# Mutating a minibinder against a MarR-family regulator

A phenylalanine sits on a loop of our target, a MarR-family transcriptional regulator from the Terrabacteria group. Around it, loops and helices offer a mix of greasy and charged side chains. Every structure and outcome here is computed, and none is measured.

The target, possibly one domain of the protein: MSDINVLYEIKSLEKEIVRAFINNKDITIPENIFPSPTQFQIIECIIENKNQEINQKDLEKHLNLSRATISGVLQTMEKKNLIKRVTNREDVRTKKIILNEKTKEIFEKKRKTIEHTEKKLIKNISEEDLETFLKVLNIMKENIKKEEGKDKIC

The starting 64-residue binder: SLVDKIREFLERRGDPDLGAKLYRSERFADRVARYYLKYRFLFGDSDDVNEEVLELVIDQVESE

Mutations are always in the binder. Each round is compared with the working design, the best so far, which changes only when a round improves on it.

## Round 1: Phe41→His + Gln60→Tyr

Problem: Is predicted binding lower or higher after Phe41→His + Gln60→Tyr?

Solution: Much lower, with no reliable pose. Phe41 normally nestles among target Ile27, Ile29, Phe34, Phe40 and Lys110, while Gln60 hydrogen-bonds to target Arg19 and Asn23. Polar histidine may suit that greasy cluster poorly, but either mutation could be responsible.

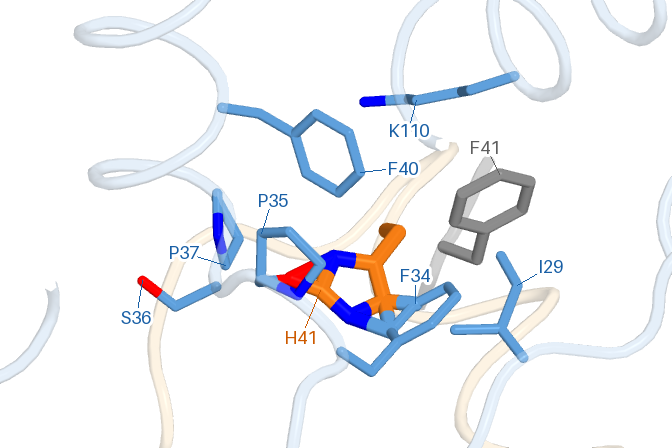
Phe41→His near target Ile29, Phe34, Phe40 and Lys110, with the old side chain gray, the new one orange and target residues blue. Each close-up shows one of several predicted models, with close polar atoms joined by dashes; only those that persist from model to model count as bonds in the text.

## Round 2: Leu37→Tyr + Val57→Leu + Glu64→Arg

Problem: Is this variant predicted to bind better, worse or the same?

Solution: About the same. Tyr37 gives up leucine's packing on target Phe34 and only grazes target Ile29, while the longer Leu57 settles against target Ile22. Arg64 finds no lasting partner. Loss and gain may cancel.

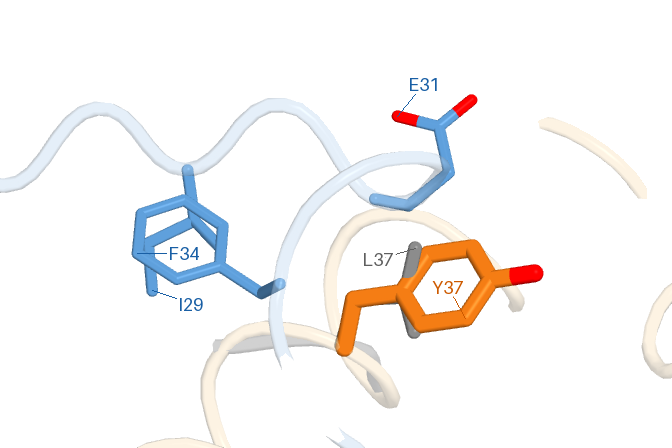
Leu37→Tyr beside target Ile29, Glu31 and Phe34.

## Round 3: Tyr39→Leu + Arg40→Tyr

Problem: Would Tyr39→Leu + Arg40→Tyr be a step backward?

Solution: No, the prediction is more like standing still. Leu39 keeps target Val18 and adds Ile22, and Tyr40 lies against target Phe34 and Pro37, which arginine only brushes. However, binder Gln60 loses its hydrogen bond to target Asn23, perhaps offsetting the added packing.

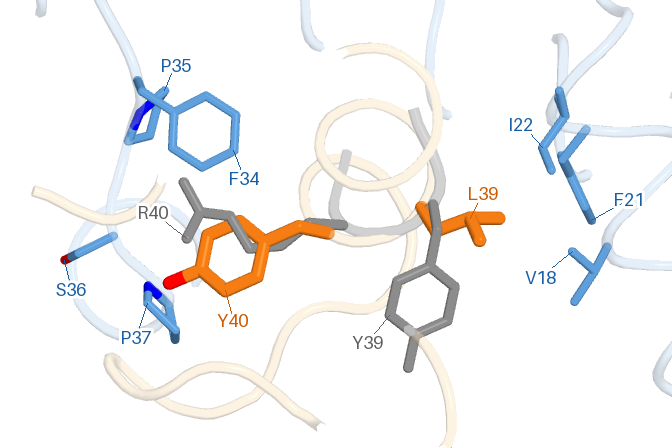
Tyr39→Leu and Arg40→Tyr with target Val18, Ile22, Phe34 and Pro37.

## Round 4: Asp47→Leu + Asp59→Tyr

Problem: Does replacing these aspartates lower or raise predicted binding?

Solution: It lowers it. Leu47 rests on target Pro37, which aspartate only skims, and position 59 has no steady partner before or after. The contacts do not explain the decline.

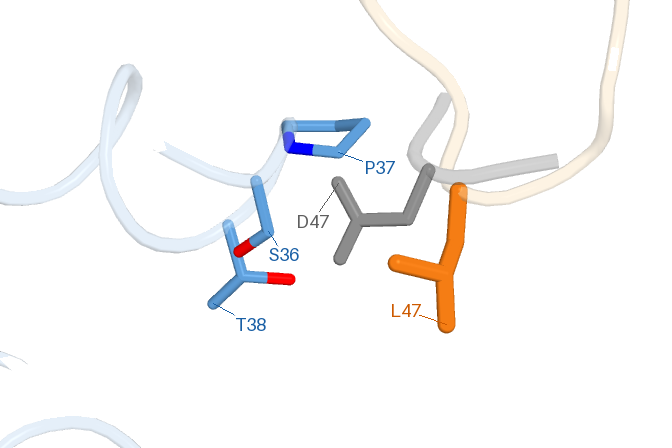
Asp47→Leu beside target Ser36, Pro37 and Thr38.

## Round 5: Leu42→Val + Gly44→Ser + Val53→Glu

Problem: Is this variant better, worse or the same in predicted binding?

Solution: Worse. Val42 keeps target Phe21 but trades Thr113 for Ile114. Ser44, like glycine, just brushes target Pro37. Glu53 loses valine's light touch on target Val18, and a charge may be unwelcome near that nonpolar residue, though no mutation is isolated.

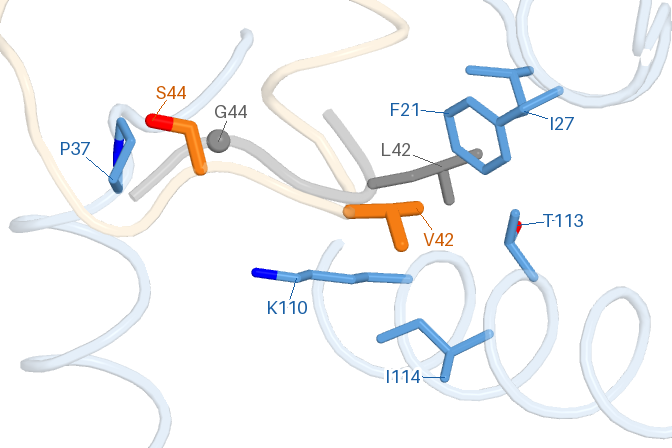
Leu42→Val and Gly44→Ser with target Phe21, Pro37, Thr113 and Ile114.

## Round 6: Tyr35→His + Val57→Trp

Problem: Would Tyr35→His + Val57→Trp set the binder back?

Solution: Yes, predicted binding worsens sharply, and no convincing complex emerges. Both original residues face target Ile22, Tyr35 closely and Val57 lightly. Tryptophan may crowd that spot, or histidine may cover it poorly.

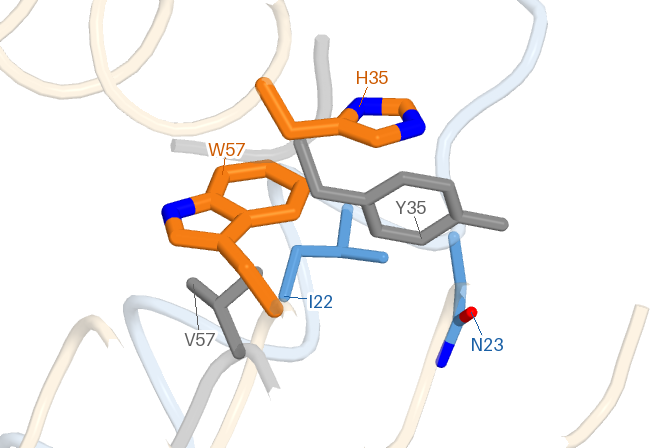
Tyr35→His and Val57→Trp near target Ile22 and Asn23.

## Round 7: Tyr35→Phe + Leu37→Trp

Problem: Is predicted binding lower or higher with this aromatic pair?

Solution: Far lower, with no dependable placement. Tyr35 ordinarily leans on target Ile22, and Leu37 on target Phe34. Phenylalanine removes only a hydroxyl while tryptophan adds considerable bulk, so crowding at 37 is plausible but unproven.

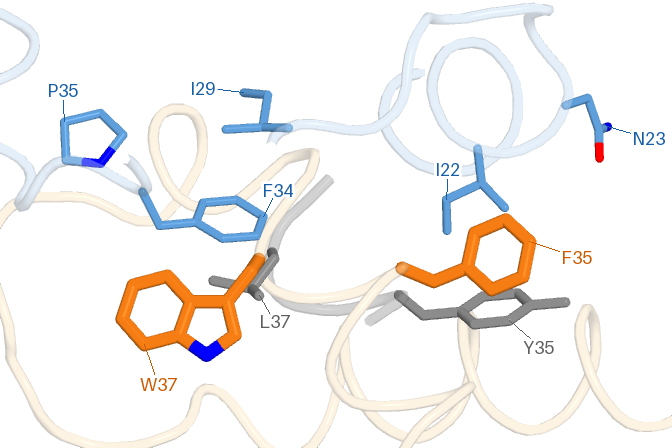
Tyr35→Phe and Leu37→Trp near target Ile22, Ile29 and Phe34.

## Round 8: Leu42→Ala + Glu64→Phe

Problem: Does this variant come out better, worse or the same?

Solution: Predicted binding is much the same. Ala42 still touches target Phe21 but lets go of Thr113, and Phe64 grazes target Asn23 as glutamate does. Hydrogen bonds from binder Phe41's backbone to target Lys110 and from binder Gln60 to target Asn23 disappear, so neither seems indispensable.

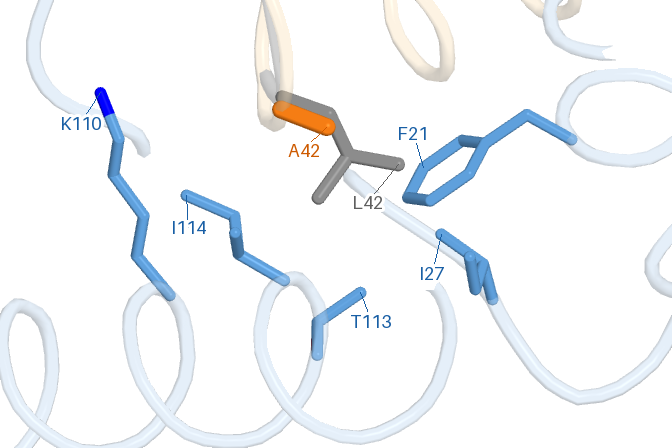
Leu42→Ala among target Phe21, Lys110 and Thr113.

## Round 9: Ser46→Glu + Val53→Gly

Problem: Would Ser46→Glu + Val53→Gly be a step backward?

Solution: Yes, a large predicted one, leaving no credible pose. Ser46 only skims target Pro37, and Val53 target Val18, so lost contacts explain little. Glycine may instead destabilize the binder's fourth helix.

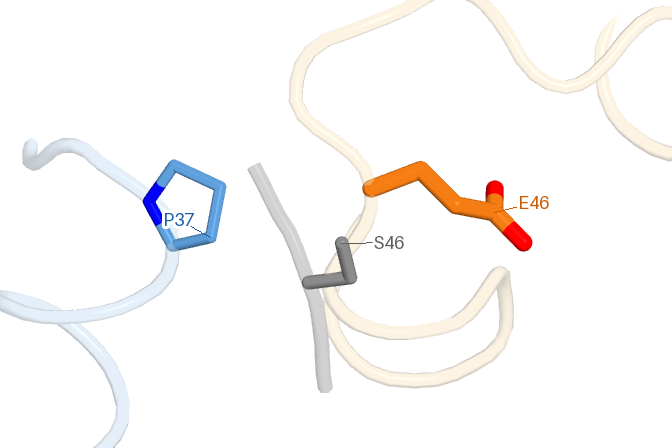
Ser46→Glu beside target Pro37.

## Round 10: Tyr35→Trp + Leu37→Val

Problem: Is binding expected to fall or rise after these mutations?

Solution: To fall. Trp35 keeps target Ile22 and adds Asn23, and Val37 still meets target Phe34. But binder Lys38 loses its hydrogen bond to the target's Ile22 backbone. The larger ring may disturb this region, or valine may fit less snugly.

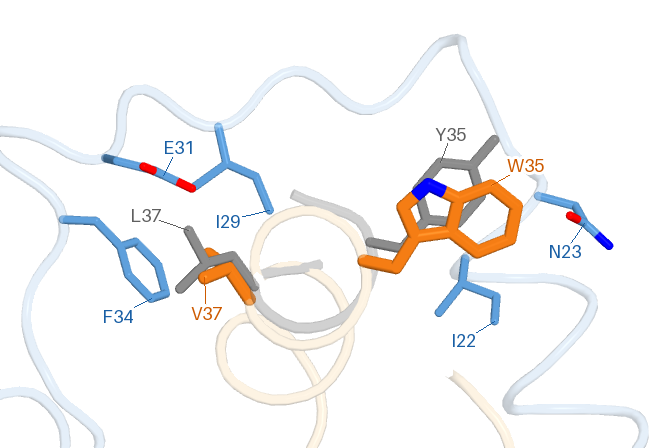
Tyr35→Trp and Leu37→Val with target Ile22, Asn23 and Phe34.

## Round 11: Pro16→Phe + Asp17→Glu + Arg34→Glu

Problem: Is this variant predicted to be better, worse or the same?

Solution: Better, and it becomes the working design. None of the original residues holds the target steadily, and afterward only Glu34 brushes target Thr28. Elsewhere, binder Leu2 gains a backbone hydrogen bond to target Glu31, and binder Phe41 reaches target Phe107. The benefit looks indirect, perhaps a shift in the binder's helices.

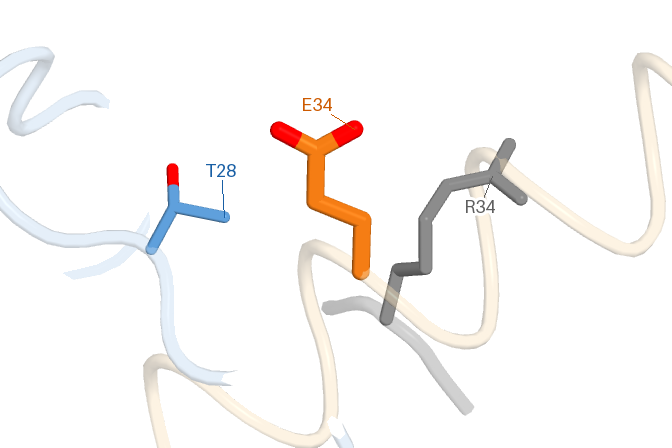
Arg34→Glu beside target Thr28.

## Round 12: Leu42→Ile + Gln60→Trp

Problem: Would Leu42→Ile + Gln60→Trp lose ground?

Solution: Yes, predicted binding is far worse. Leu42 by now touches target Phe21, Ile27, Lys110 and Thr113, whereas isoleucine keeps only Phe21. Trp60 spreads over target Val18, Arg19 and Ile22 but drops the Asn23 hydrogen bond. Binder Leu56 and Val57 lose their packing on target Val18 and Ile22, suggesting that the ring pries their helix away.

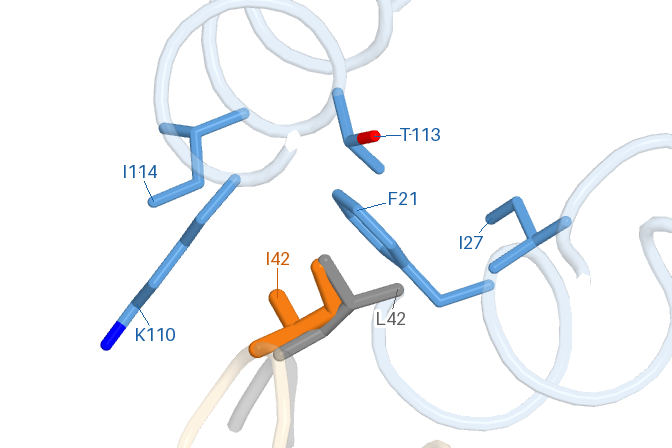
Leu42→Ile among target Phe21, Ile27, Lys110 and Thr113.

## Round 13: Lys38→Asp + Val57→Ala

Problem: Is predicted binding lower or higher after Lys38→Asp + Val57→Ala?

Solution: Much lower, and the pose becomes uncertain. Lys38 normally hydrogen-bonds to the target backbone at Ile22 and Asn24, a job that short, negative aspartate is poorly equipped for. Alanine also trims a side chain that covers target Ile22, so both may contribute.

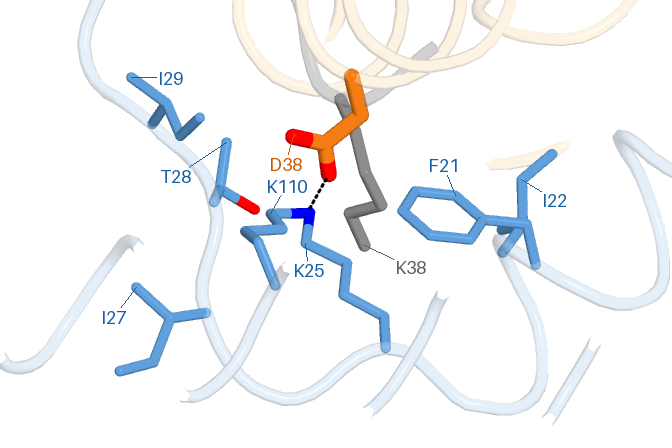
Lys38→Asp near target Phe21, Ile22 and Ile27.

## Round 14: Leu2→Ile + Phe43→Leu

Problem: Does this variant bind better, worse or the same in the model?

Solution: Better, so both mutations join the working design. Ile2 keeps the backbone hydrogen bond to target Glu31 and now also packs against that residue. Leu43 meets target Phe21 just as phenylalanine does, so a ring seems unnecessary there. The credit cannot be divided.

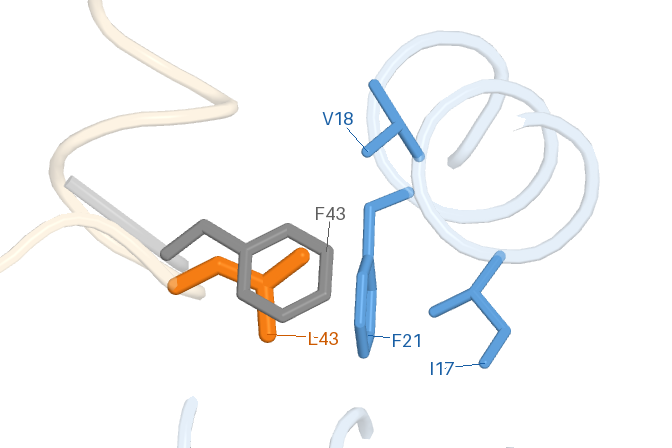
Phe43→Leu beside target Ile17, Val18 and Phe21.

## Round 15: Tyr35→Arg + Leu42→Phe

Problem: Would Tyr35→Arg + Leu42→Phe be a step backward?

Solution: No, predicted binding holds roughly level. Arg35 stays on target Ile22 and hydrogen-bonds to Asn23, while Phe42 adds target Asn24 and Ile114 to leucine's partners. Binder Lys38 loses its bond to the target's Ile22 backbone, which may offset those gains.

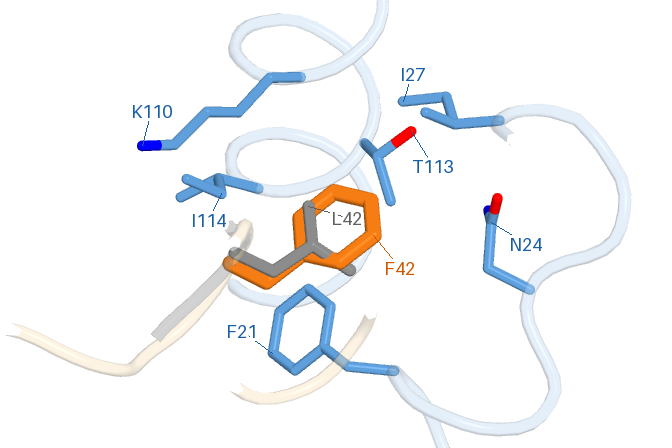
Leu42→Phe among target Phe21, Asn24, Ile27 and Ile114.

## Round 16: Tyr39→Val + Gln60→Lys

Problem: Is predicted binding lower or higher after Tyr39→Val + Gln60→Lys?

Solution: Higher, and both are carried forward. Tyr39 by now only grazes target Val18 and Ile22, whereas Val39 sits against Phe21 and Ile22. Lys60 preserves glutamine's packing on target Ile22 and hydrogen bond to Asn23. Binder Lys38 gains a bond to the target's Phe21 backbone, and binder Phe41 and Asp47 press on target Pro35 and Pro37, respectively. The smaller valine may allow a closer approach, though its effect is not isolated.

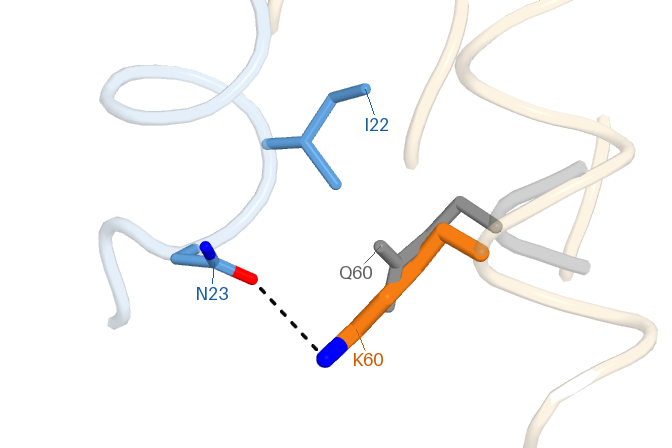
Gln60→Lys beside target Ile22 and Asn23.

## The final design

The overall best combines rounds 11, 14 and 16. It is predicted to bind far better than the start, with a confidently modelled interface.

Its sequence: SIVDKIREFLERRGDFELGAKLYRSERFADRVAEYYLKVRFLLGDSDDVNEEVLELVIDKVESE

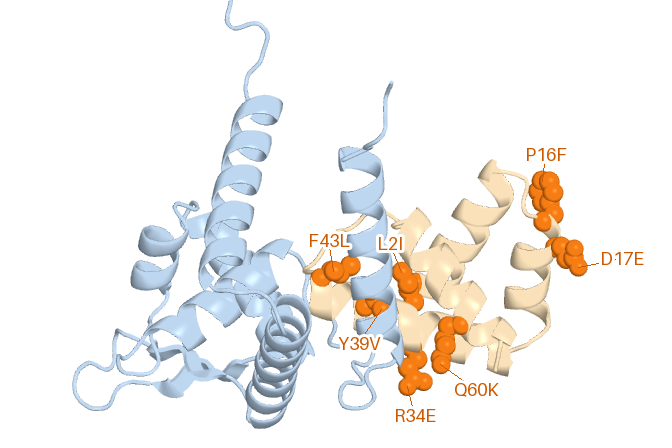
The final complex, target pale blue and binder pale orange, with side chains that differ from the start as orange spheres.

## What this target wants

The predictions favor a nonpolar core on the binder's third helix. Phe41 fills the cluster around target Ile27, Ile29, Phe34, Phe40 and Phe107, with binder Leu37 also covering Phe34. Aliphatic Val39, Leu42 and Leu43 gather around target Phe21. Position 42 tolerates alanine and phenylalanine, while its β-branched options, valine and isoleucine, appear only in weaker variants.

Target Val18 and Ile22 favor moderate aliphatic side chains on the fourth helix, at binder positions 53, 56 and 57, with Tyr35 also covering Ile22. Long hydrogen-bond donors suit the polar edge: Lys38 for the target backbone, and lysine or glutamine at 60 for target Asn23. Binder Ile2 adds a hold on target Glu31. Binder Glu52 remains near the like charge of target Glu14, an untested possible liability.

Because mutations always come in groups, the warnings are inferences. The predictions argue against histidine at 41, aspartate at 38, aromatics at 60, other rings at 35, tryptophan or valine at 37, glycine or glutamate at 53, and tryptophan or alanine at 57. They favor a close fit over added bulk.